Student: The target is large ribosomal subunit protein uL29, from the Bacteroidota/Chlorobiota group: MRVRDRSPKPFRLMDADQIRDLSIAEIETRIDEEEEELEELQFQHAIRGRLENPMLLRTKRRLIARLKTIRNEKQAVEEEPA
The starting binder is an antibody Fv: VH: DVQLQESGPSLVKPSQTLSLTCSVTGDSITSGLWSWIRKFPGNRLEYMGYVGKRGSTYYNPSLKSRISITRDTSKNQYYLDLNSVTTEDTATYYCANYRGLYWGQGTLVTVSA VL: DIVLTQSPATLSVTPGNSVSLSCRASQSIEVYLHWYQQKSHESPRLLIKFAQMLESGIPSRFSGSGSGTDFTLSINSVETEDFGMYFCQQRQTSNTTFGGGTKLEIK

This is the structural model for those sequences.
């Protein structure tokens, strides 16, 4: 099995371990920020017909999905009494 | 078009709470994230925090014990409360949207006995 | 905290000449860097977002470049209305920070 590269990625992409170090409140804040920036990029894409860095949209969508998944996982664990 | 306007006192005594209002026109404050930023003498900018969708907040860790940002969606306003101020809190305070596209004109708040 | 170091602190230029302003981050912020202009008695104005995307209504003589830790704002053929303060801002983390600014002044 190949060891995964932990070097900084060219786009804003946190891995699952980094997200799990955040509190639920921090994750929710990050989701709001990323959704706000995604809306800005989607608007610019619609106006210009393209982005100068089209991978930004894809990267943000992936990050948002990962944040939400881990938030839901953490909420389920923290709500379990035992 | 979106416009922001800060309002509140220009003079606050040490140990009191600095309270400011940002009035937003041209957009609903429920549709985005809304920030407070301050500029100290000497042109240093500090991001203070925001209130956002569903009332979520972010606060700069250096201010976390003293700051509160709230909103009133019926008035389309959001607020800054900064507790226990000192003369080091003397600054021009701006409200702005998270993206930094729209800013108020700024209000100077002096903390002085 | 991610520290943004802007250089030079002051840059004197004759109108018509071109300049470059530097912003260096203490760790990688990828492309999550934004540039603002602030003239005397005005609020900050967003110029460049995501390192290189020109904001609507900003003259094309402004451009941004860089990624990771080293970023540049370039102004081709500086005009008299361009004098003022320039700030960079990172939004890689929720603890967003600003650089110390560069003052662009007439030579």
């Amino acid at each position: 099995m190949r060891v995964r590269d932990r070097s900084p990625k060219p786009f804003r992409l946190m891995d699952a371990d980094q997200i799990r170090d955040l509190s639920i409140a921090e994750i929710e804040t990050r989701i709001d920020e990323e959704e706000e920036e995604l809306e800005e990029l989607q608007f610019q894409h619609a106006i210009r017909g393209r982005l100068e860095n089209p991978m930004l949209l894809r990267t943000k969508r992936r990050l948002i999905a990962r944040l939400k998944t881990i938030r839901n996982e953490k909420q389920a664990v923290e709500e379990e009494p035992a | 078009d979106v416009q922001l306007q800060e309002s509140g006192p220009s003079l606050v005594k040490p140990s009191q709470t600095l309270s400011l209002t940002c009035s937003v026109t041209g957009d609903s404050i429920t549709s985005g994230l809304w920030s407070w930023i301050r500029k100290f003498p000497g042109n240093r900018l500090e991001y203070m925090g925001y209130v956002g969708k569903r009332g979520s907040t972010y606060y700069n860790p250096s201010l976390k014990s003293r700051i509160s940002i709230t909103r009133d969606t019926s008035k389309n306003q959001y607020y800054l409360d900064l507790n226990s101020v000192t003369t080091e809190d003397t600054a021009t305070y701006y409200c702005a949207n998270y993206r930094g596209l729209y800013w108020g004109q700024g209000t100077l708040v002096t903390v002085s006995a | 905290d991610i520290v943004l170091t802007q250089s030079p602190a002051t840059l004197s230029v004759t109108p018509g000449n071109s300049v470059s302003l530097s912003c260096r981050a203490s760790q990688s912020i990828e492309v999550y860097l934004h540039w603002y202009q602030q003239k005397s008695h005005e609020s900050p104005r967003l110029l460049i977002k995501f390192a290189q995307m020109l904001e609507s209504g900003i003259p094309s003589r402004f451009s941004g470049s860089g990624s990771g830790t080293d970023f540049t704002l370039s102004i081709n053929s500086v005009e008299t209305e361009d004098f003022g303060m320039y700030f960079c801002q990172q939004r890689q983390t929720s603890n967003t920070t600003f650089g110390g600014g560069t003052k662009l002044e007439i030579k």
How does it sit?

Tutor: Mostly along an acidic helical stretch. I mark binder residues HC (heavy chain) or LC (light chain), numbered sequentially along each; unmarked residues are the target's. HC K53, HC R54, HC R99, LC K49 and LC R91 form salt bridges along D32 to E40, while LC Q92 meets R12 in a loop. All structures and outcomes here are computed, with no experiments behind them.

Student: Does HC L33→R + LC S94→D leave binding intact?

Tutor: No, predicted binding is severely impaired. HC L33 lies against D32, E33 and E36, and LC S94 hydrogen-bonds to E33. The variant has no reliable placement, so repulsion between the new aspartate and E33 is only a guess.

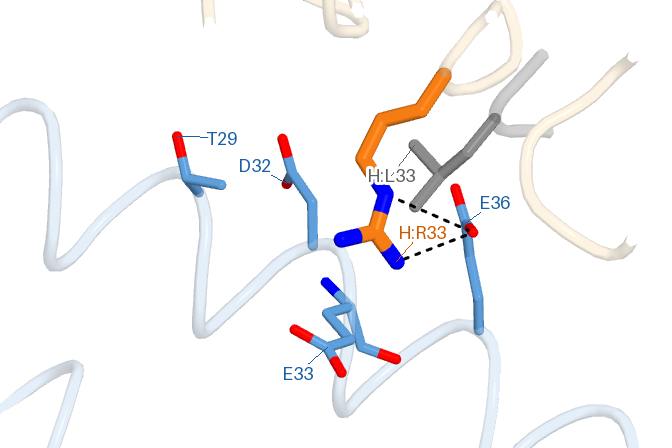
HC L33→R beside D32, E33 and E36, with the old side chain gray, the new one orange and target residues blue. Only one of the repeated predictions is pictured each time, with dashes for its possible hydrogen bonds; the discussion ignores those that don't recur across predictions.

Student: What would you expect from HC G32→R + HC T57→F + LC E30→Y?

Tutor: Expect roughly unchanged binding. The HC positions still only graze E36 and T29. LC Y30 rests on P10 and F11, where glutamate merely brushed F11, but salt bridges to E39 and E40 disappear elsewhere.

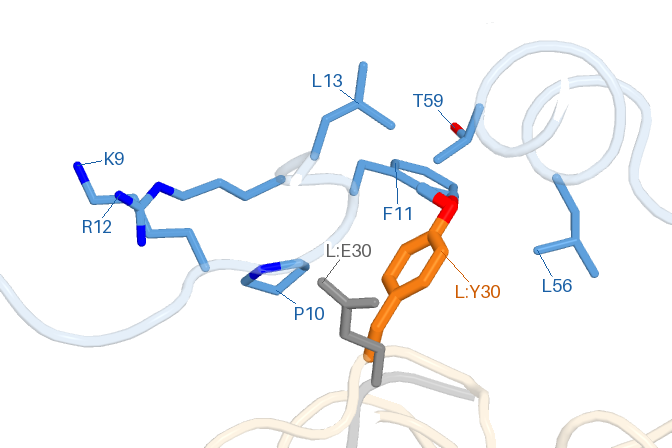
LC E30→Y near P10, F11 and R12.

Student: Would HC S31→Y + HC Y98→L outcompete the incumbent, our best design so far?

Tutor: No, it is predicted to lose. HC Y98 spans E33, E36 and E37, whereas leucine reaches only E33, and HC Y31 finds no lasting partner. HC K53 also loses its bridges to E36 and E39. Thinner coverage of the helix may be the cost.

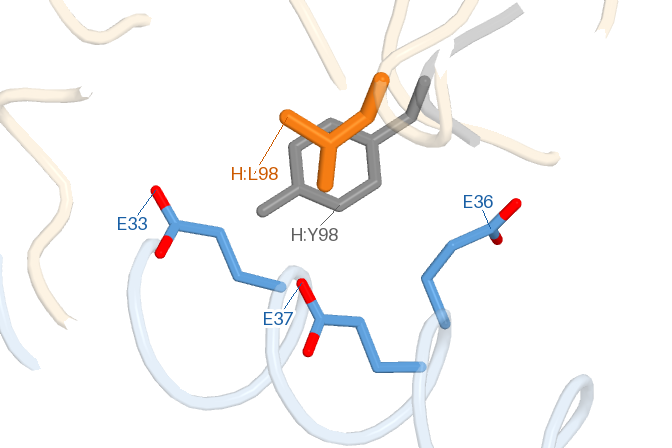
HC Y98→L with E33, E36 and E37.

Student: Does HC Y98→R + LC M53→R retain less affinity than the incumbent?

Tutor: No, predicted affinity is about the same. HC R98 pairs with E33, E36 and E37 but approaches the positive R12. LC R53 leaves Q44 for L41 and a bridge to E52. HC K53 loses its bridges, perhaps cancelling the gains.

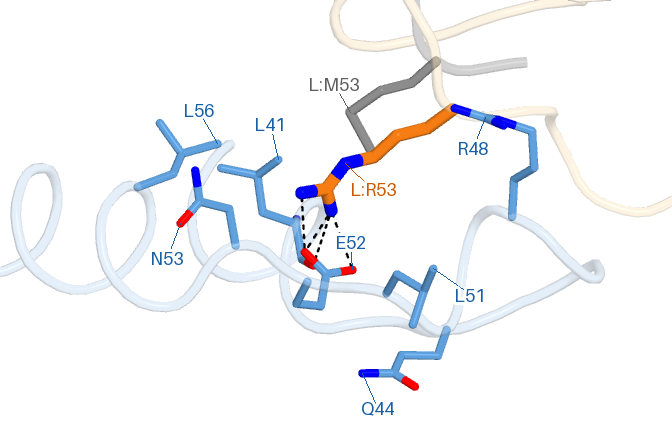
LC M53→R among L41, Q44 and E52.

Student: How does LC E30→D + LC T93→S compare?

Tutor: It probably matches the incumbent in predicted binding. Both substitutions are conservative and peripheral: LC D30 loses a faint touch on F11, and LC S93 skims R30 instead of R12.

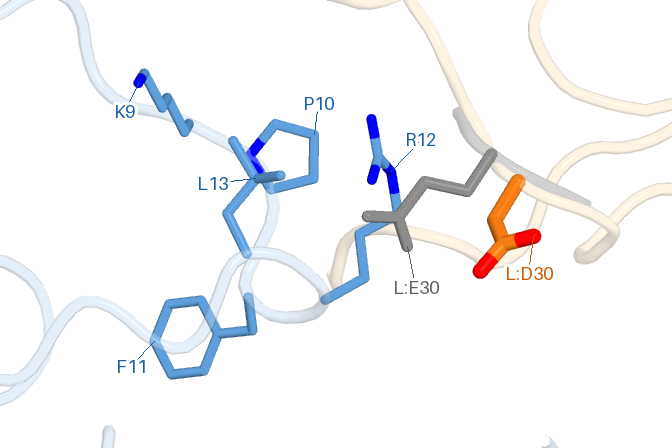
LC E30→D by the loop from K9 to L13.

Student: Does HC Y98→R + LC F50→E leave binding intact?

Tutor: Yes, modelled binding is essentially untouched, though the pose shifts. LC F50 covers E37, E40 and L41; glutamate instead bridges to K60 while sitting near the like-charged E34 and E37. HC R98 pairs with E33 but gives up E36 and E37. Gains and losses seem to balance.

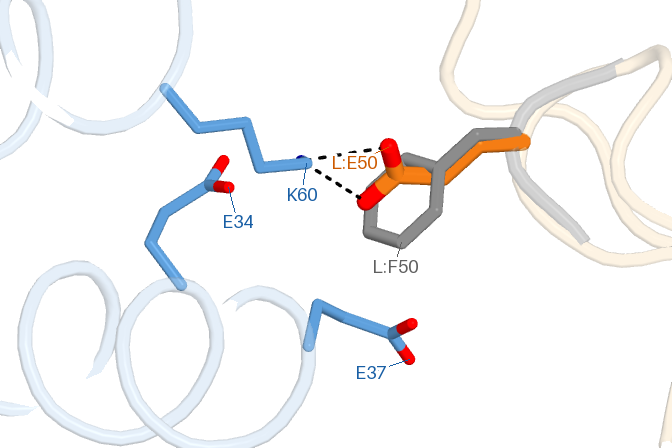
LC F50→E with E34, E37 and K60, the old binder laid onto the new pose.

Student: What should I expect from LC F50→L + LC R91→Y?

Tutor: Expect weaker binding. The variant removes the ring over E37, E40 and L41, along with the charge that pairs with E37 and E40. Either could matter, and its pose is too uncertain to show new contacts.

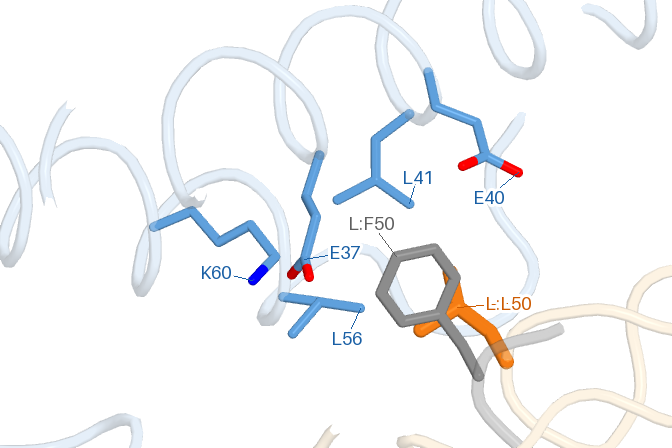
LC F50→L near E37, E40 and L41.

Student: Would HC R99→H + LC Y32→L + LC S94→K outcompete the incumbent?

Tutor: No, it is predicted to lose badly. HC R99 bridges to E36 and E39, LC Y32 leans on K60, and LC S94 bonds to E33. Mostly neutral histidine may replace arginine poorly, but with no trustworthy pose and simultaneous substitutions, the cause stays open.

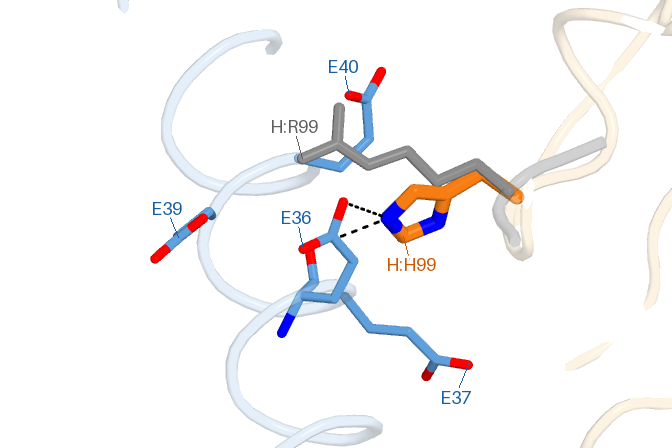
HC R99→H with E36, E39 and E40.

Student: Does LC F50→Y + LC Q92→Y retain less affinity?

Tutor: No, it is predicted to hold more, and it replaces the starting design as incumbent. LC Y50 keeps the ring's contacts with E37, E40 and L41 and adds a hydrogen bond to E37. LC Y92 preserves the backbone hydrogen bond to R12 and extends onto F11. Both add contacts without surrendering any, which plausibly explains the gain.

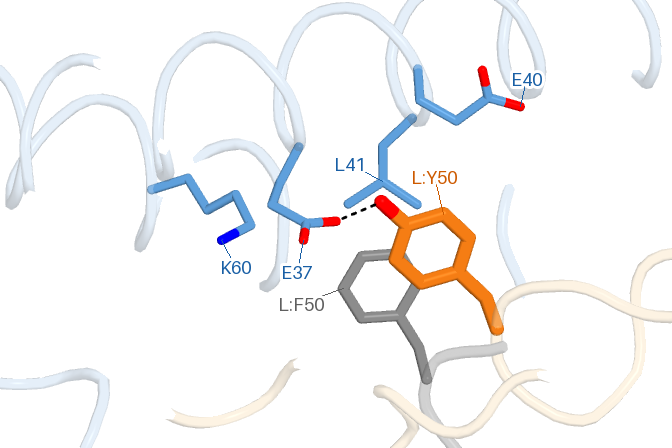
LC F50→Y with E37, E40, L41 and K60.

Student: How does HC S56→I + LC M53→F compare with that?

Tutor: It is predicted to outperform it, and both substitutions carry forward. HC I56 trades a hydrogen bond to D32 for packing against E28, which HC R54 now also bridges. LC F53 keeps Q44 and R48 and reaches L51. Larger nonpolar surfaces may suit these edges.

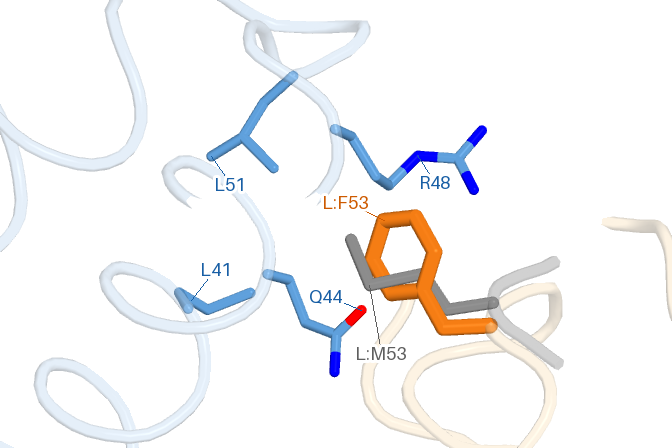
LC M53→F among Q44, R48 and L51.

Student: Does LC R91→T + LC Y92→F leave binding intact?

Tutor: No, computed binding falls sharply. LC R91 offers a salt bridge to E37 and a backbone hydrogen bond to R12; threonine hardly reaches E37. LC F92 keeps F11 but lets go of R12. The variant seems to loosen its hold on helix and loop together.

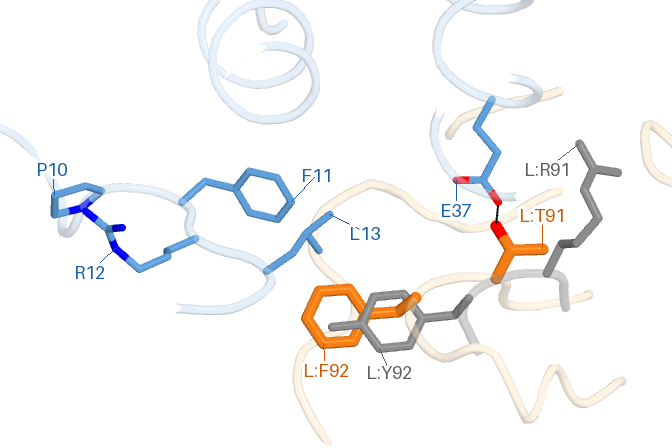
LC R91→T + LC Y92→F with F11, R12 and E37.

Student: What would you expect from LC Y50→F + LC Y92→Q?

Tutor: Expect much weaker binding. LC F50 still lies on the helix but cannot hydrogen-bond to E37. LC Q92 leaves F11 and R12 for P10, so restoring a starting residue need not restore its contacts.

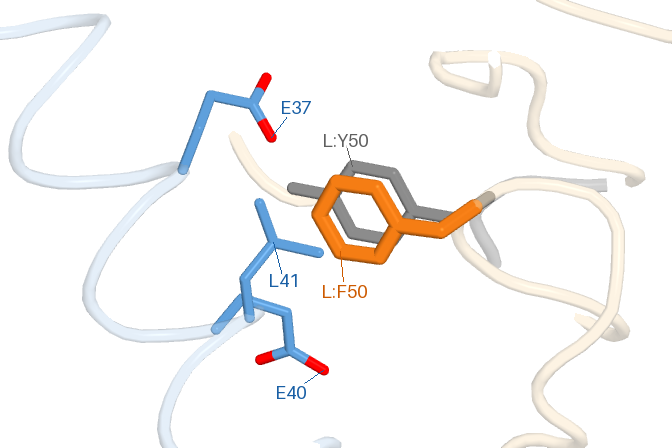
LC Y50→F with E37, E40 and L41.

Student: Would HC G32→L + HC R99→P outcompete the incumbent?

Tutor: No, it is predicted to fall far behind. HC G32 is marginal, but HC R99 now bridges E36, E39 and E40 and bonds to the backbone of E36. Proline removes the charge and may distort the binder's loop, though no dependable pose emerges to confirm that.

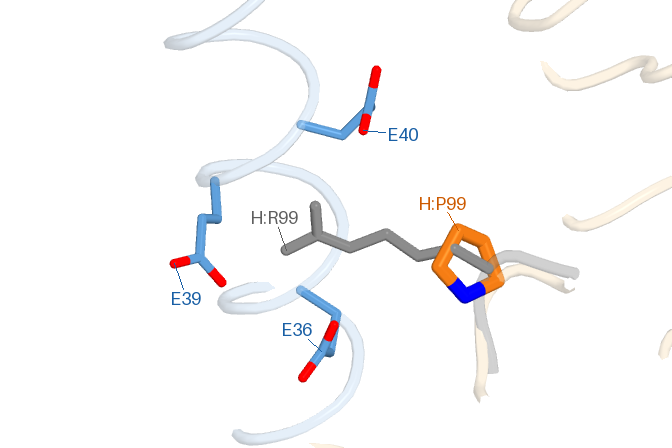
HC R99→P with E36, E39 and E40, the variant laid onto the earlier design's pose.

Student: Does LC Y50→F + LC F53→M retain less affinity?

Tutor: Yes, predicted affinity is lower. The hydrogen bond to E37 goes, as does contact with R48 and L51, and new packing on L56 apparently fails to compensate. The drop is milder than when LC Y50→F accompanies LC Y92→Q, suggesting that LC Y92 matters more than LC F53.

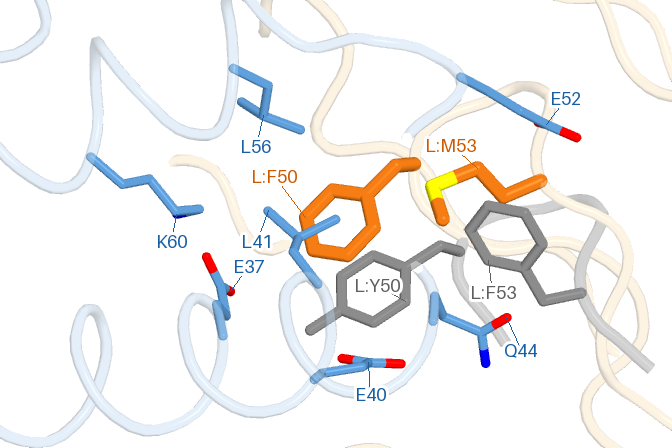
LC Y50→F + LC F53→M near E37, L41, Q44 and L56.

Student: How does HC R54→K + HC Y98→W + LC Q52→I compare?

Tutor: It is predicted to outperform the incumbent and takes its place. HC W98 covers E37 as well as E33 and E36. HC K54 keeps the bridge to E28, loses D32 and sits near the positive R71. LC I52 rests against E52 instead of hydrogen-bonding, and LC K49 loses E40. The broader ring may outweigh these losses, but its contribution is not isolated.

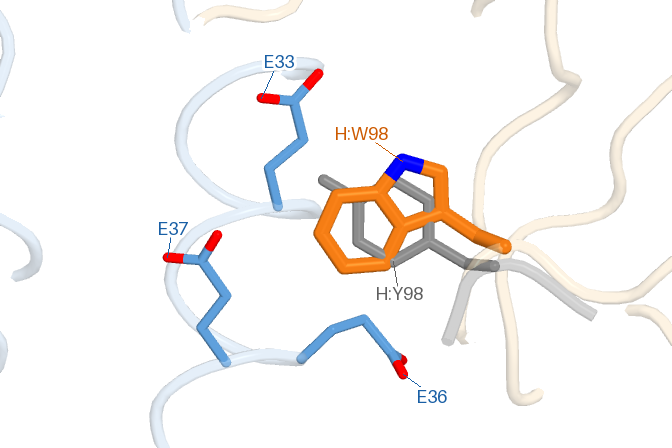
HC Y98→W with E33, E36 and E37.

Student: Which design is best overall?

Tutor: That one, with far better predicted binding than the start: VH: DVQLQESGPSLVKPSQTLSLTCSVTGDSITSGLWSWIRKFPGNRLEYMGYVGKKGITYYNPSLKSRISITRDTSKNQYYLDLNSVTTEDTATYYCANWRGLYWGQGTLVTVSA VL: DIVLTQSPATLSVTPGNSVSLSCRASQSIEVYLHWYQQKSHESPRLLIKYAIFLESGIPSRFSGSGSGTDFTLSINSVETEDFGMYFCQQRYTSNTTFGGGTKLEIK
It carries HC R54→K + HC S56→I + HC Y98→W + LC F50→Y + LC Q52→I + LC M53→F + LC Q92→Y.

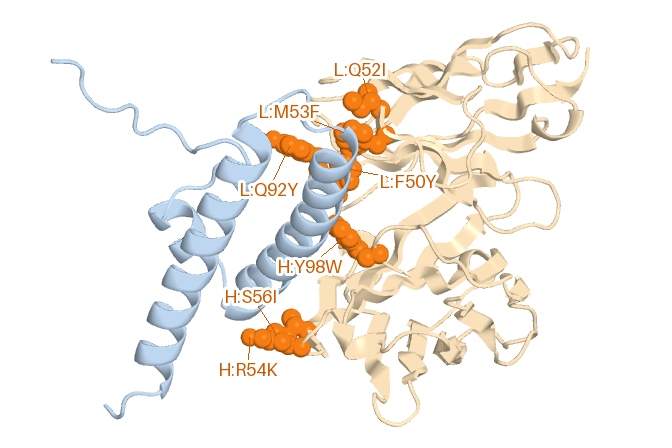
The final complex, target pale blue and binder pale orange, with side chains that differ from the start as orange spheres.

Student: So what does this target want?

Tutor: The predictions favor positive charges at HC 53, HC 99 and LC 91 facing the acidic helix, with a broad ring at HC 98 and a hydrogen-bonding tyrosine at LC 50. They also favor tyrosine at LC 92 against F11 and R12, and nonpolar bulk at HC 56 and LC 53. They argue against stripping those charges, shrinking HC 98 to leucine, or putting charges at HC 33 and LC 94, where leucine and serine meet E33. Adding arginines brings no predicted gain, acidic though the surface is. Because the substitutions come in groups, each single-position preference remains an inference.